Fitting an antibody Fv to a bacterial secondary thiamine-phosphate synthase enzyme

This site on a bacterial secondary thiamine-phosphate synthase enzyme poses a problem of mixed chemistry. Acids, arginines and leucines lie close together, mostly on loops, so an antibody has to cover greasy patches and pair charges without upsetting their neighbours. All structures and outcomes here are computed, and none has been checked by experiment.

Target: MQILEIRTTQREELKDITHLISQEIKKQNWQDGILTIFSPHTTGGITINEGADPSVAQDIIKTLKRVIPLNWDYSHLEGNSDAHIKTSLIGSSEQVIVSNGKIMLGTWQKIFFAEFDGPRNRKVWLQFIKN

Starting Fv: VH: EVQLVESGGGLVQPGGSLRLSCAASGFTFSSYDMNWVRQAPGKGLEWVSWILRVLNKTYYADSVKGRFTISRDNAKNSLSLQMNSLRDEDTAVYYCARVGREDDPYGLDVWGQGTTVTVSS VL: DIQMTQSPSSVSASVGDRVTITCRASQGIGLLLAWYQQKPGKAPKFLIYAASNLASGVPSRFSGSGSGTDFTLTISSLQPEDFATYYCLQLYKVPLTFGGGTKVEIK

Co-folded model of the target and the binder:
Amino acid sequence: MQILEIRTTQREELKDITHLISQEIKKQNWQDGILTIFSPHTTGGITINEGADPSVAQDIIKTLKRVIPLNWDYSHLEGNSDAHIKTSLIGSSEQVIVSNGKIMLGTWQKIFFAEFDGPRNRKVWLQFIKN
Amino acid sequence: EVQLVESGGGLVQPGGSLRLSCAASGFTFSSYDMNWVRQAPGKGLEWVSWILRVLNKTYYADSVKGRFTISRDNAKNSLSLQMNSLRDEDTAVYYCARVGREDDPYGLDVWGQGTTVTVSS
Amino acid sequence: DIQMTQSPSSVSASVGDRVTITCRASQGIGLLLAWYQQKPGKAPKFLIYAASNLASGVPSRFSGSGSGTDFTLTISSLQPEDFATYYCLQLYKVPLTFGGGTKVEIK
């Protein structure tokens, strides 16, 4: 298992981590298999969506803020229930196909760390399963 | 190095006021909830107040509600406790403390050295 | 409010002894209990979080256990630097409440 160190700069953001994952694939010489990308956090998740037009990520964050507001009648003492709910909805992991040393993504797809309670230093766990 | 340094303690008469300050360094202050905790001479620890990092929502112990006000200035990395209508029972060492995040060690993980408040006629 | 009943209030022990301190909550608090060590004239030191996890730099002779209402701090082999007062803290609901403390003294 490999660990990426991620630094986020906003309370809520989709941070493109595709390049960091590609670098690790090269470093580890992972050629063909399945890569699991896991967030070990309860307030940050993993999602694959469009990275070509930044307005898509902006609309995702803006819409999640509206639907799951920070200020609501939550019980959680830390006041970050919105982040926990958003993490549950986005999910904690993704799987990607690695072929010939490359991440197999559609033309517009990027792999994002979805931060909901930043800014923070975050970890992303990578586990490769060879064909 | 993560550090909290309290100041503003002193001698005051009953009914008086004091403002305590806590200077934070070595971490992103705006990302953490903060607490005040006090300890009367020879006594145990007593929680006083909690301020969230978001919404500036605040909580107080019943013994200080209406008299004490917790506040923060994220631009100056400072936490404050305004104490009004002080009583003999408010005599204590006052600590500021950082609240660890839920994904990391959760608790009052960093404490200042404390500042002494003495309420005496 | 959640009452935290800590016992014993004091214990006399020798270096090398096993020391057990208990903390009982008046209602269930899940795993949201921390332990602190305090020496005279000093701020409390963070020992244990979530009932059983050691804070950074805490020696392995310290351990915590329990959930719900009944919690235990154990020092497996007491060292000279462990003579101090120990407090539990519940972080489940405001007001946060500490136990009354347990003073560990040299026999």
């Amino acid at each position: 298992m490999q660990i990426l160190e991620i630094r986020t700069t906003q309370r809520e953001e989709l941070k493109d981590i595709t390049h960091l994952i590609s670098q690790e694939i090269k470093k580890q010489n992972w050629q063909d298999g399945i890569l699991t990308i896991f967030s070990p956090h309860t307030t940050g998740g993993i999602t694959i969506n469009e990275g070509a037009d930044p307005s898509v990520a902006q609309d995702i964050i803006k819409t999640l803020k509206r639907v799951i507001p920070l200020n609501w009648d939550y019980s959680h003492l830390e006041g970050n229930s919105d982040a926990h709910i958003k993490t549950s909805l986005i999910g904690s992991s993704e799987q990607v196909i690695v072929s010939n040393g490359k991440i197999m993504l559609g033309t517009w797809q990027k792999i994002f760390f979805a931060e909901f309670d930043g800014p923070r230093n975050r970890k992303v766990w990578l586990q490769f399963i060879k064909n | 190095e993560v550090q909290l340094v309290e100041s503003g303690g002193g001698l005051v008469q009953p009914g008086g006021s004091l403002r305590l300050s806590c200077a934070a360094s070595g971490f992103t202050f705006s990302s953490y909830d903060m607490n005040w905790v006090r300890q009367a001479p020879g006594k145990g620890l007593e929680w006083v107040s909690w301020i969230l990092r978001v919404l500036n929502k605040t909580y107080y112990a019943d013994s200080v509600k209406g008299r004490f006000t917790i506040s923060r200035d994220n631009a100056k990395n400072s936490l404050s406790l305004q104490m009004n209508s002080l009583r003999d029972e408010d005599t204590a060492v006052y600590y500021c403390a950082r609240v660890g995040r839920e994904d990391d060690p959760y608790g009052l993980d960093v404490w200042g050295q404390g500042t002494t408040v003495t309420v005496s006629s | 409010d959640i009452q935290m009943t800590q016992s014993p209030s004091s214990v006399s022990a020798s270096v090398g002894d096993r020391v057990t301190i208990t903390c009982r909550a008046s209602q269930g608090i899940g795993l949201l209990l921390a332990w602190y060590q305090q020496k005279p004239g000093k701020a409390p030191k963070f020992l244990i979080y979530a009932a059983s996890n050691l804070a950074s730099g805490v020696p392995s002779r310290f351990s915590g256990s329990g959930s719900g209402t009944d919690f235990t701090l154990t020092i497996s082999s007491l060292q000279p630097e462990d003579f101090a007062t120990y407090y539990c803290l519940q972080l489940y609901k405001v007001p946060l409440t500490f136990g009354g403390g347990t003073k560990v003294e040299i026999k």

Numbering is sequential along each chain. Antibody residues are marked heavy or light, and unmarked ones belong to the target.

Heavy R53P with heavy E102D is predicted to weaken binding. In the starting design, heavy Arg53 in CDR-H2 forms a salt bridge with Asp117, and heavy Glu102 in CDR-H3 hydrogen-bonds to His76 and His84. Proline cannot supply that charge and aspartate has less reach, but the variant gives no reliable pose to check either explanation.

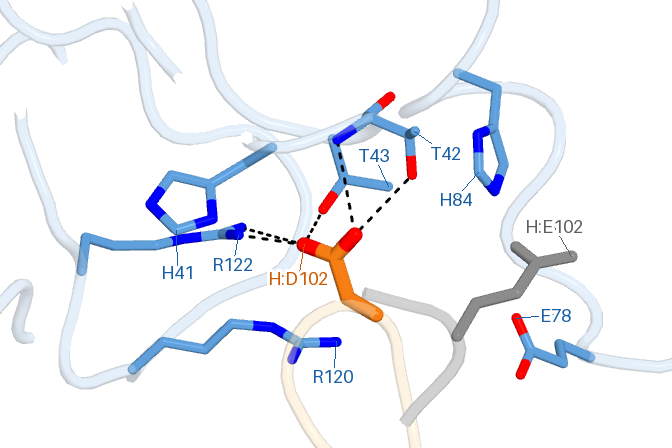
Heavy E102D near His41, Glu78, His84 and Arg120, with the old side chain gray, the new one orange and target residues blue. Dashes in these pictures mark polar contacts in a single prediction; a bond that most other predictions lack is treated as absent in the text.

The variant with heavy D33L and heavy Y59R behaves as a compromised binder in the model. Heavy Asp33 in CDR-H1 only grazes Glu78, while heavy Tyr59 in CDR-H2 rests against Leu77. The new contacts are uncertain, though arginine is plausibly a poorer partner for leucine than an aromatic ring is.

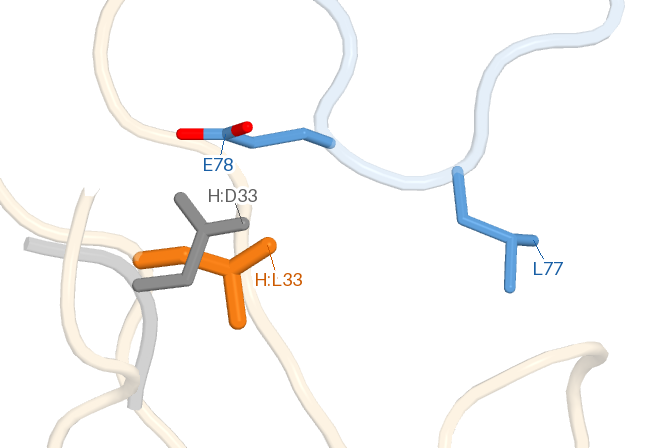
Heavy D33L beside Leu77 and Glu78.

After heavy S31E and heavy R53P, predicted affinity is reduced. Heavy Ser31 in CDR-H1 starts with a hydrogen bond to the Pro119 backbone. Glutamate may not preserve it, and proline gives up the Asp117 salt bridge, but the variant cannot be placed with confidence.

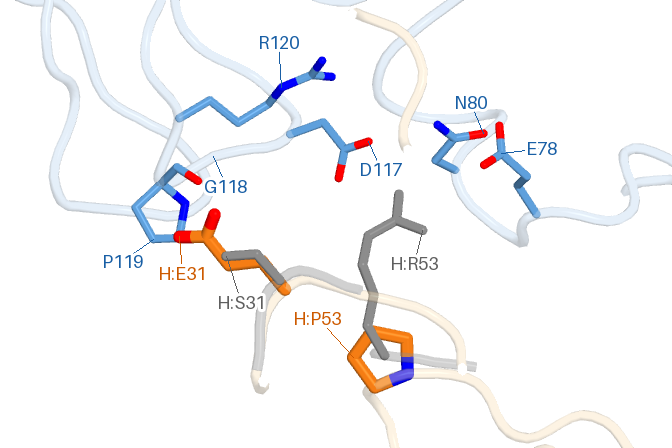
Heavy S31E and R53P laid onto the earlier design's pose, near Asp117 and Pro119.

Heavy R101Q with heavy D103L is a computed regression from the working design. In CDR-H3, heavy Arg101 pairs with Asp117, while heavy Asp103 bonds to Thr42 and Thr43 and pairs with Arg120 and Arg122. No trustworthy pose emerges, perhaps because both complementary charges are gone.

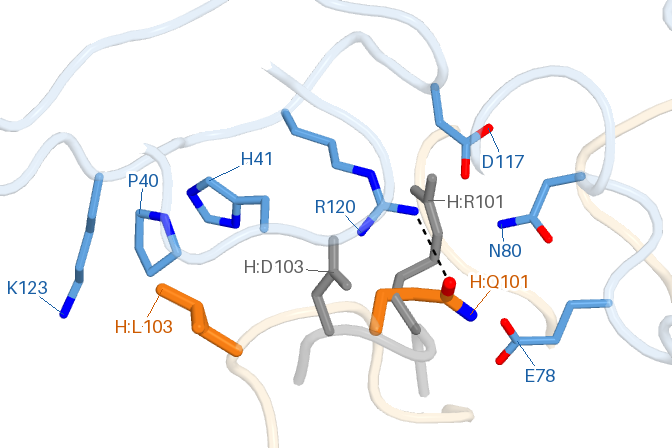
Heavy R101Q and D103L near His41, Asp117 and Arg120.

Against the working design, the variant with heavy V54L and heavy V99L wins on predicted affinity by a wide margin. In CDR-H2, heavy Val54 touches Arg11 and Leu70, whereas the longer leucine touches Arg11 and Asn80. Heavy position 99 in CDR-H3 makes no lasting target contact either way. Elsewhere, heavy Glu102 gains a hydrogen bond to Asn80 and heavy Tyr59 eases off Leu77. The benefit could come from reach, loop support or both, and both swaps are carried forward.

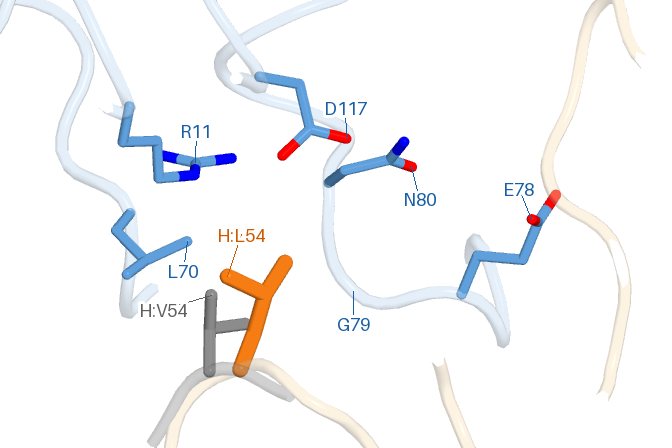
Heavy V54L among Arg11, Leu70 and Asn80.

Combining heavy R53Y and heavy D103Q seems to hurt modelled binding. The tyrosine turns the Asp117 salt bridge into a hydrogen bond. The glutamine still contacts His41 and Thr42 but loses aspartate's bond to the Thr42 backbone. Neutral polar groups may be inadequate substitutes here, even though neighbouring residues gain contacts.

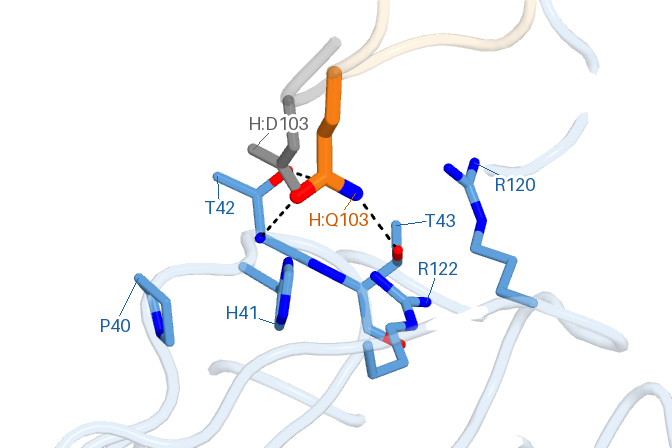
Heavy D103Q near His41, Thr42 and Thr43.

Heavy S31K with heavy Y59D is predicted to weaken binding sharply. Lysine lies against Pro119, which serine now only brushes, but aspartate loses tyrosine's faint contact with Leu77. Heavy Asp33 also ends up near Glu78, so repulsion between acids may contribute.

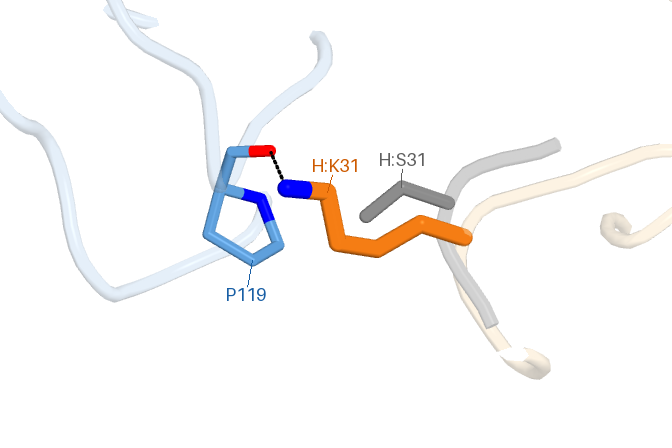
Heavy S31K next to Pro119.

The variant carrying heavy R53K and heavy L55E models as a badly compromised binder. Beforehand, heavy Arg53 pairs with Asp117, and heavy Leu55 in the same loop covers Leu70 and Asn71. Afterwards the pose is uncertain. Lysine lacks arginine's forked bonding geometry, and glutamate puts charge where a nonpolar contact was, so either could be costly.

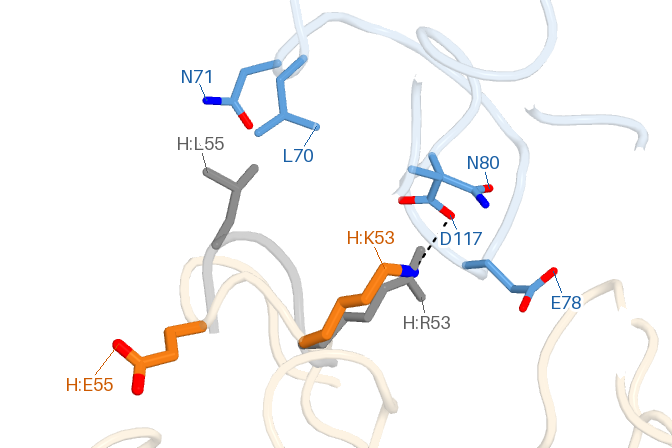
Heavy R53K and L55E near Leu70, Asn71 and Asp117.

Heavy S31N with light Y92G is a predicted improvement on the working design. Asparagine hydrogen-bonds to the Pro119 backbone, probably because its amide reaches farther than the serine hydroxyl that only skims this residue. Light position 92 in CDR-L3 grazes Leu77 before and after, and heavy Asp104 loses its salt bridge with Arg120. The new bond is a tempting explanation, but the swaps are not tested separately. Both are kept.

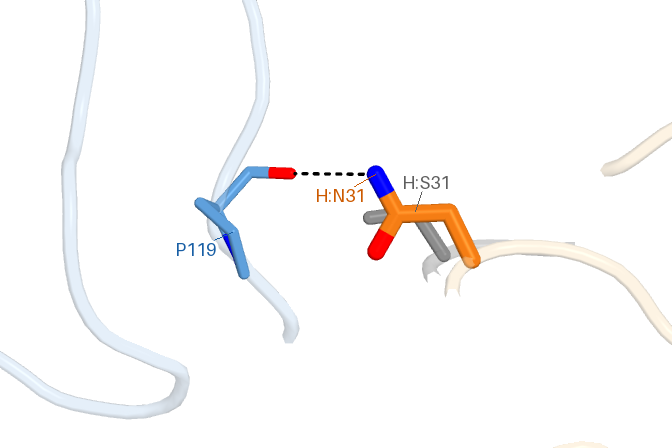
Heavy S31N next to Pro119.

With heavy R101P and heavy E102R, computed affinity falls. Proline still touches Arg120 but gives up arginine's salt bridge and hydrogen bond to Asp117. Heavy position 102 trades a bond to Thr43 for a salt bridge with Glu78, while heavy Asp103 stops pairing with Arg120. The new contacts apparently do not cover the losses.

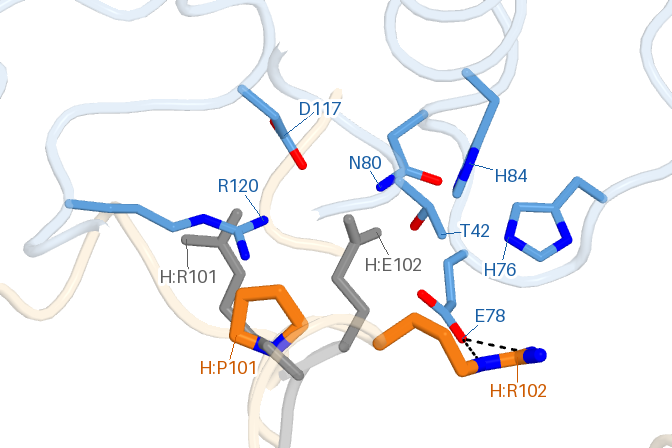
Heavy R101P and E102R near Glu78, Asp117 and Arg120.

Against the working design, heavy L54E with heavy E102T loses heavily on predicted affinity. Glutamate replaces leucine's packing against Arg11 and Asn80 with an Arg11 salt bridge and a Leu70 contact. Heavy position 102 leaves Thr43 and bonds to Glu78, Asn80 and Arg120. That looks attractive, but stripping water from polar groups can cost more than their bonds return. It may also matter that heavy Tyr106 comes off Glu78 and heavy Asp103 loses its Arg120 pairing.

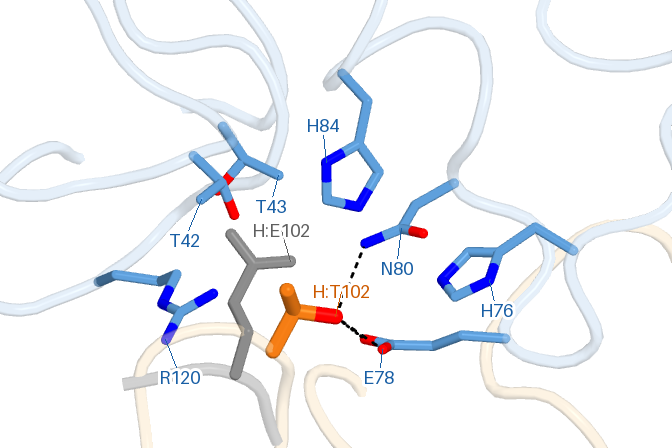
Heavy E102T among Thr43, Glu78, Asn80, His84 and Arg120.

Pairing heavy P105E with heavy L108M seems to help predicted binding. Neither CDR-H3 position holds a stable target contact before or after, so the effect is probably indirect, through loop shape. Heavy Glu102 leaves Thr43 and the like-charged Asp117 to pair with Arg7. The backbone of heavy Arg101 bonds to Arg120 and heavy Tyr59 bonds to the Leu77 backbone, although heavy Asp103 loses a bond to His41. Both swaps join the working design.

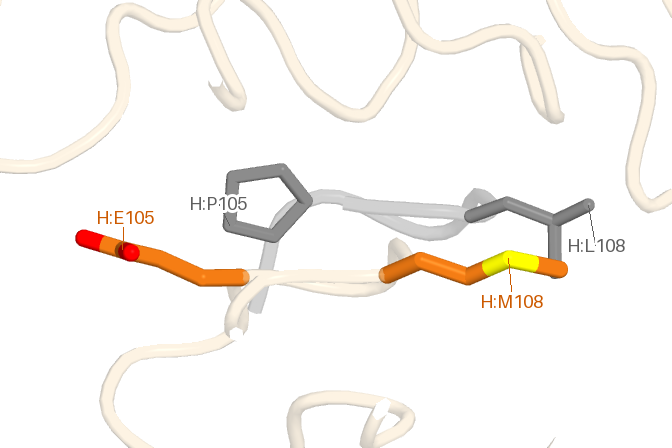
Heavy P105E and L108M, with no target residue close enough to draw.

Heavy L54I with heavy Y59N is expected to weaken binding. Isoleucine keeps Leu70 and Asn80 but exchanges Arg11 for Gly79. Asparagine loses both the packing and the backbone bond that tyrosine makes with Leu77, presumably because it is too short.

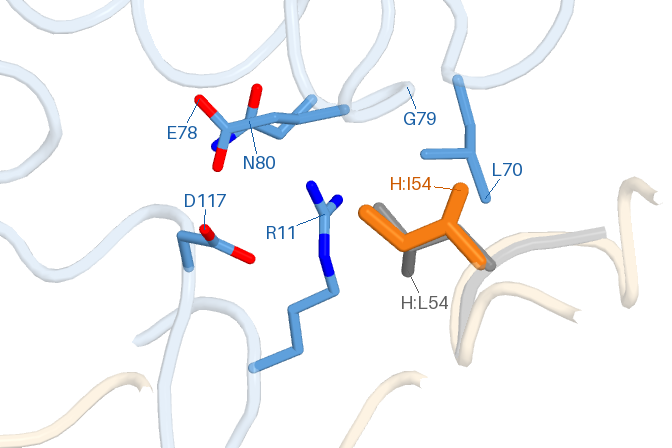
Heavy L54I among Arg11, Leu70, Gly79 and Asn80.

The variant with heavy N31S and light I29V behaves as a poorer binder in the model. Serine hardly reaches Pro119, where asparagine both packs and bonds, and heavy Glu102 loses Arg7 and sits near Glu78. Light position 29 in CDR-L1 has no consistent target contact in either form. This fits a useful role for heavy Asn31, although the light swap could act indirectly.

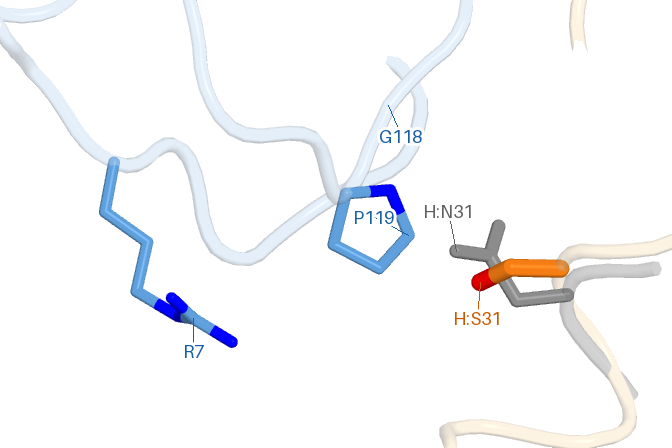
Heavy N31S near Arg7, Gly118 and Pro119.

After heavy Y59W and heavy Y106R, predicted affinity is greatly reduced. Tryptophan still lies against Leu77 but loses tyrosine's bond to its backbone. In CDR-H3, arginine keeps tyrosine's contact with Glu78 and adds a salt bridge, and heavy Asp104 pairs with Arg120 again. These contacts do not explain so large a drop.

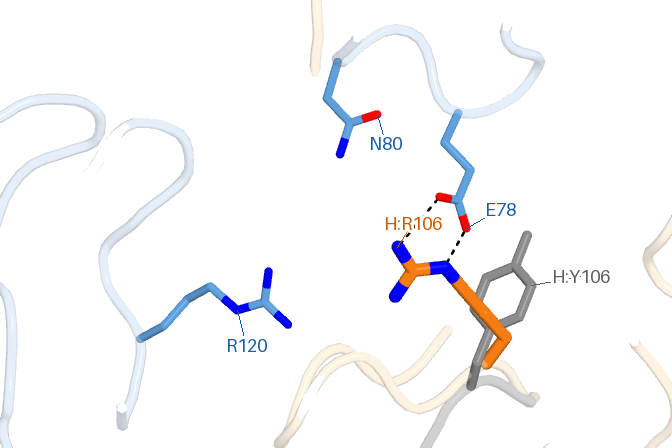
Heavy Y106R near Glu78, Asn80 and Arg120.

Heavy L52I with heavy Y106N is a computed step back from the working design. In CDR-H2, isoleucine settles against Glu78, which leucine only skims, while asparagine retains little of tyrosine's contact with that residue. Losing the broad ring may outweigh the new packing.

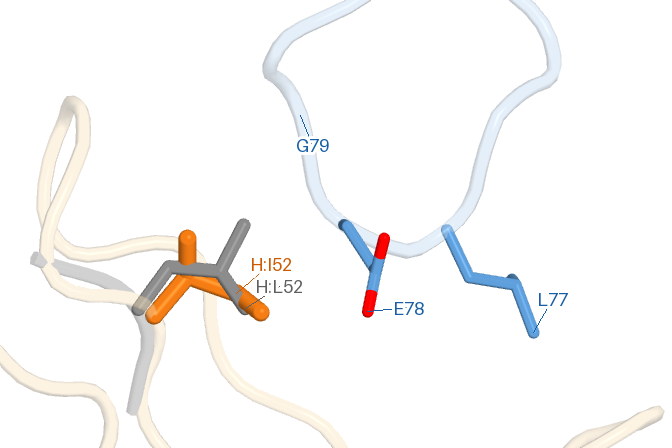
Heavy L52I beside Leu77, Glu78 and Gly79.

The best design overall carries heavy S31N, V54L, V99L, P105E and L108M, plus light Y92G. It is predicted to bind far better than the start, and its interface is modelled with confidence.

Final Fv: VH: EVQLVESGGGLVQPGGSLRLSCAASGFTFSNYDMNWVRQAPGKGLEWVSWILRLLNKTYYADSVKGRFTISRDNAKNSLSLQMNSLRDEDTAVYYCARLGREDDEYGMDVWGQGTTVTVSS VL: DIQMTQSPSSVSASVGDRVTITCRASQGIGLLLAWYQQKPGKAPKFLIYAASNLASGVPSRFSGSGSGTDFTLTISSLQPEDFATYYCLQLGKVPLTFGGGTKVEIK

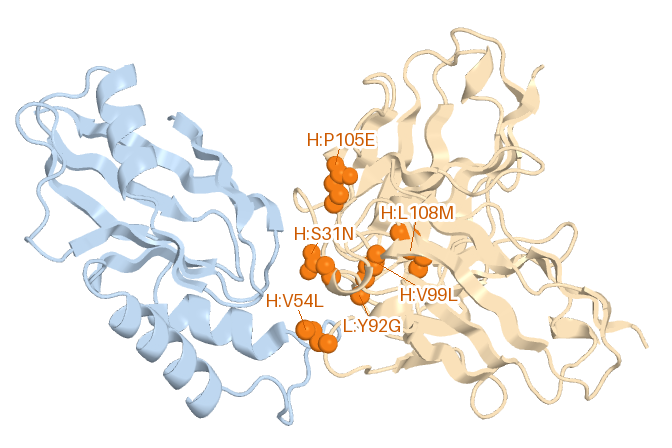
The whole final complex, with the target pale blue, the antibody pale orange and side chains that differ from the start as orange spheres.

For this target, the predictions favor arginines at heavy 53 and 101 to engage Asp117, and leucines at heavy 54 and 55 to cover Arg11, Leu70, Asn71 and Asn80. They favor tyrosines at heavy 59 and 106 against Leu77 and Glu78 respectively, with light Val94 also resting on Leu77. Asparagine at heavy 31 reaches the Pro119 backbone, and glutamate at heavy 102 pairs with Arg7, perhaps helped by CDR-H3 residues outside the interface.

Because the swaps come in pairs, each preference is an inference. Taken together, the predictions argue against replacing those arginines, putting acids in place of those leucines, or trading those tyrosines for small or charged side chains. An added salt bridge is not enough reason to keep a swap, since several variants gain one and still lose predicted affinity.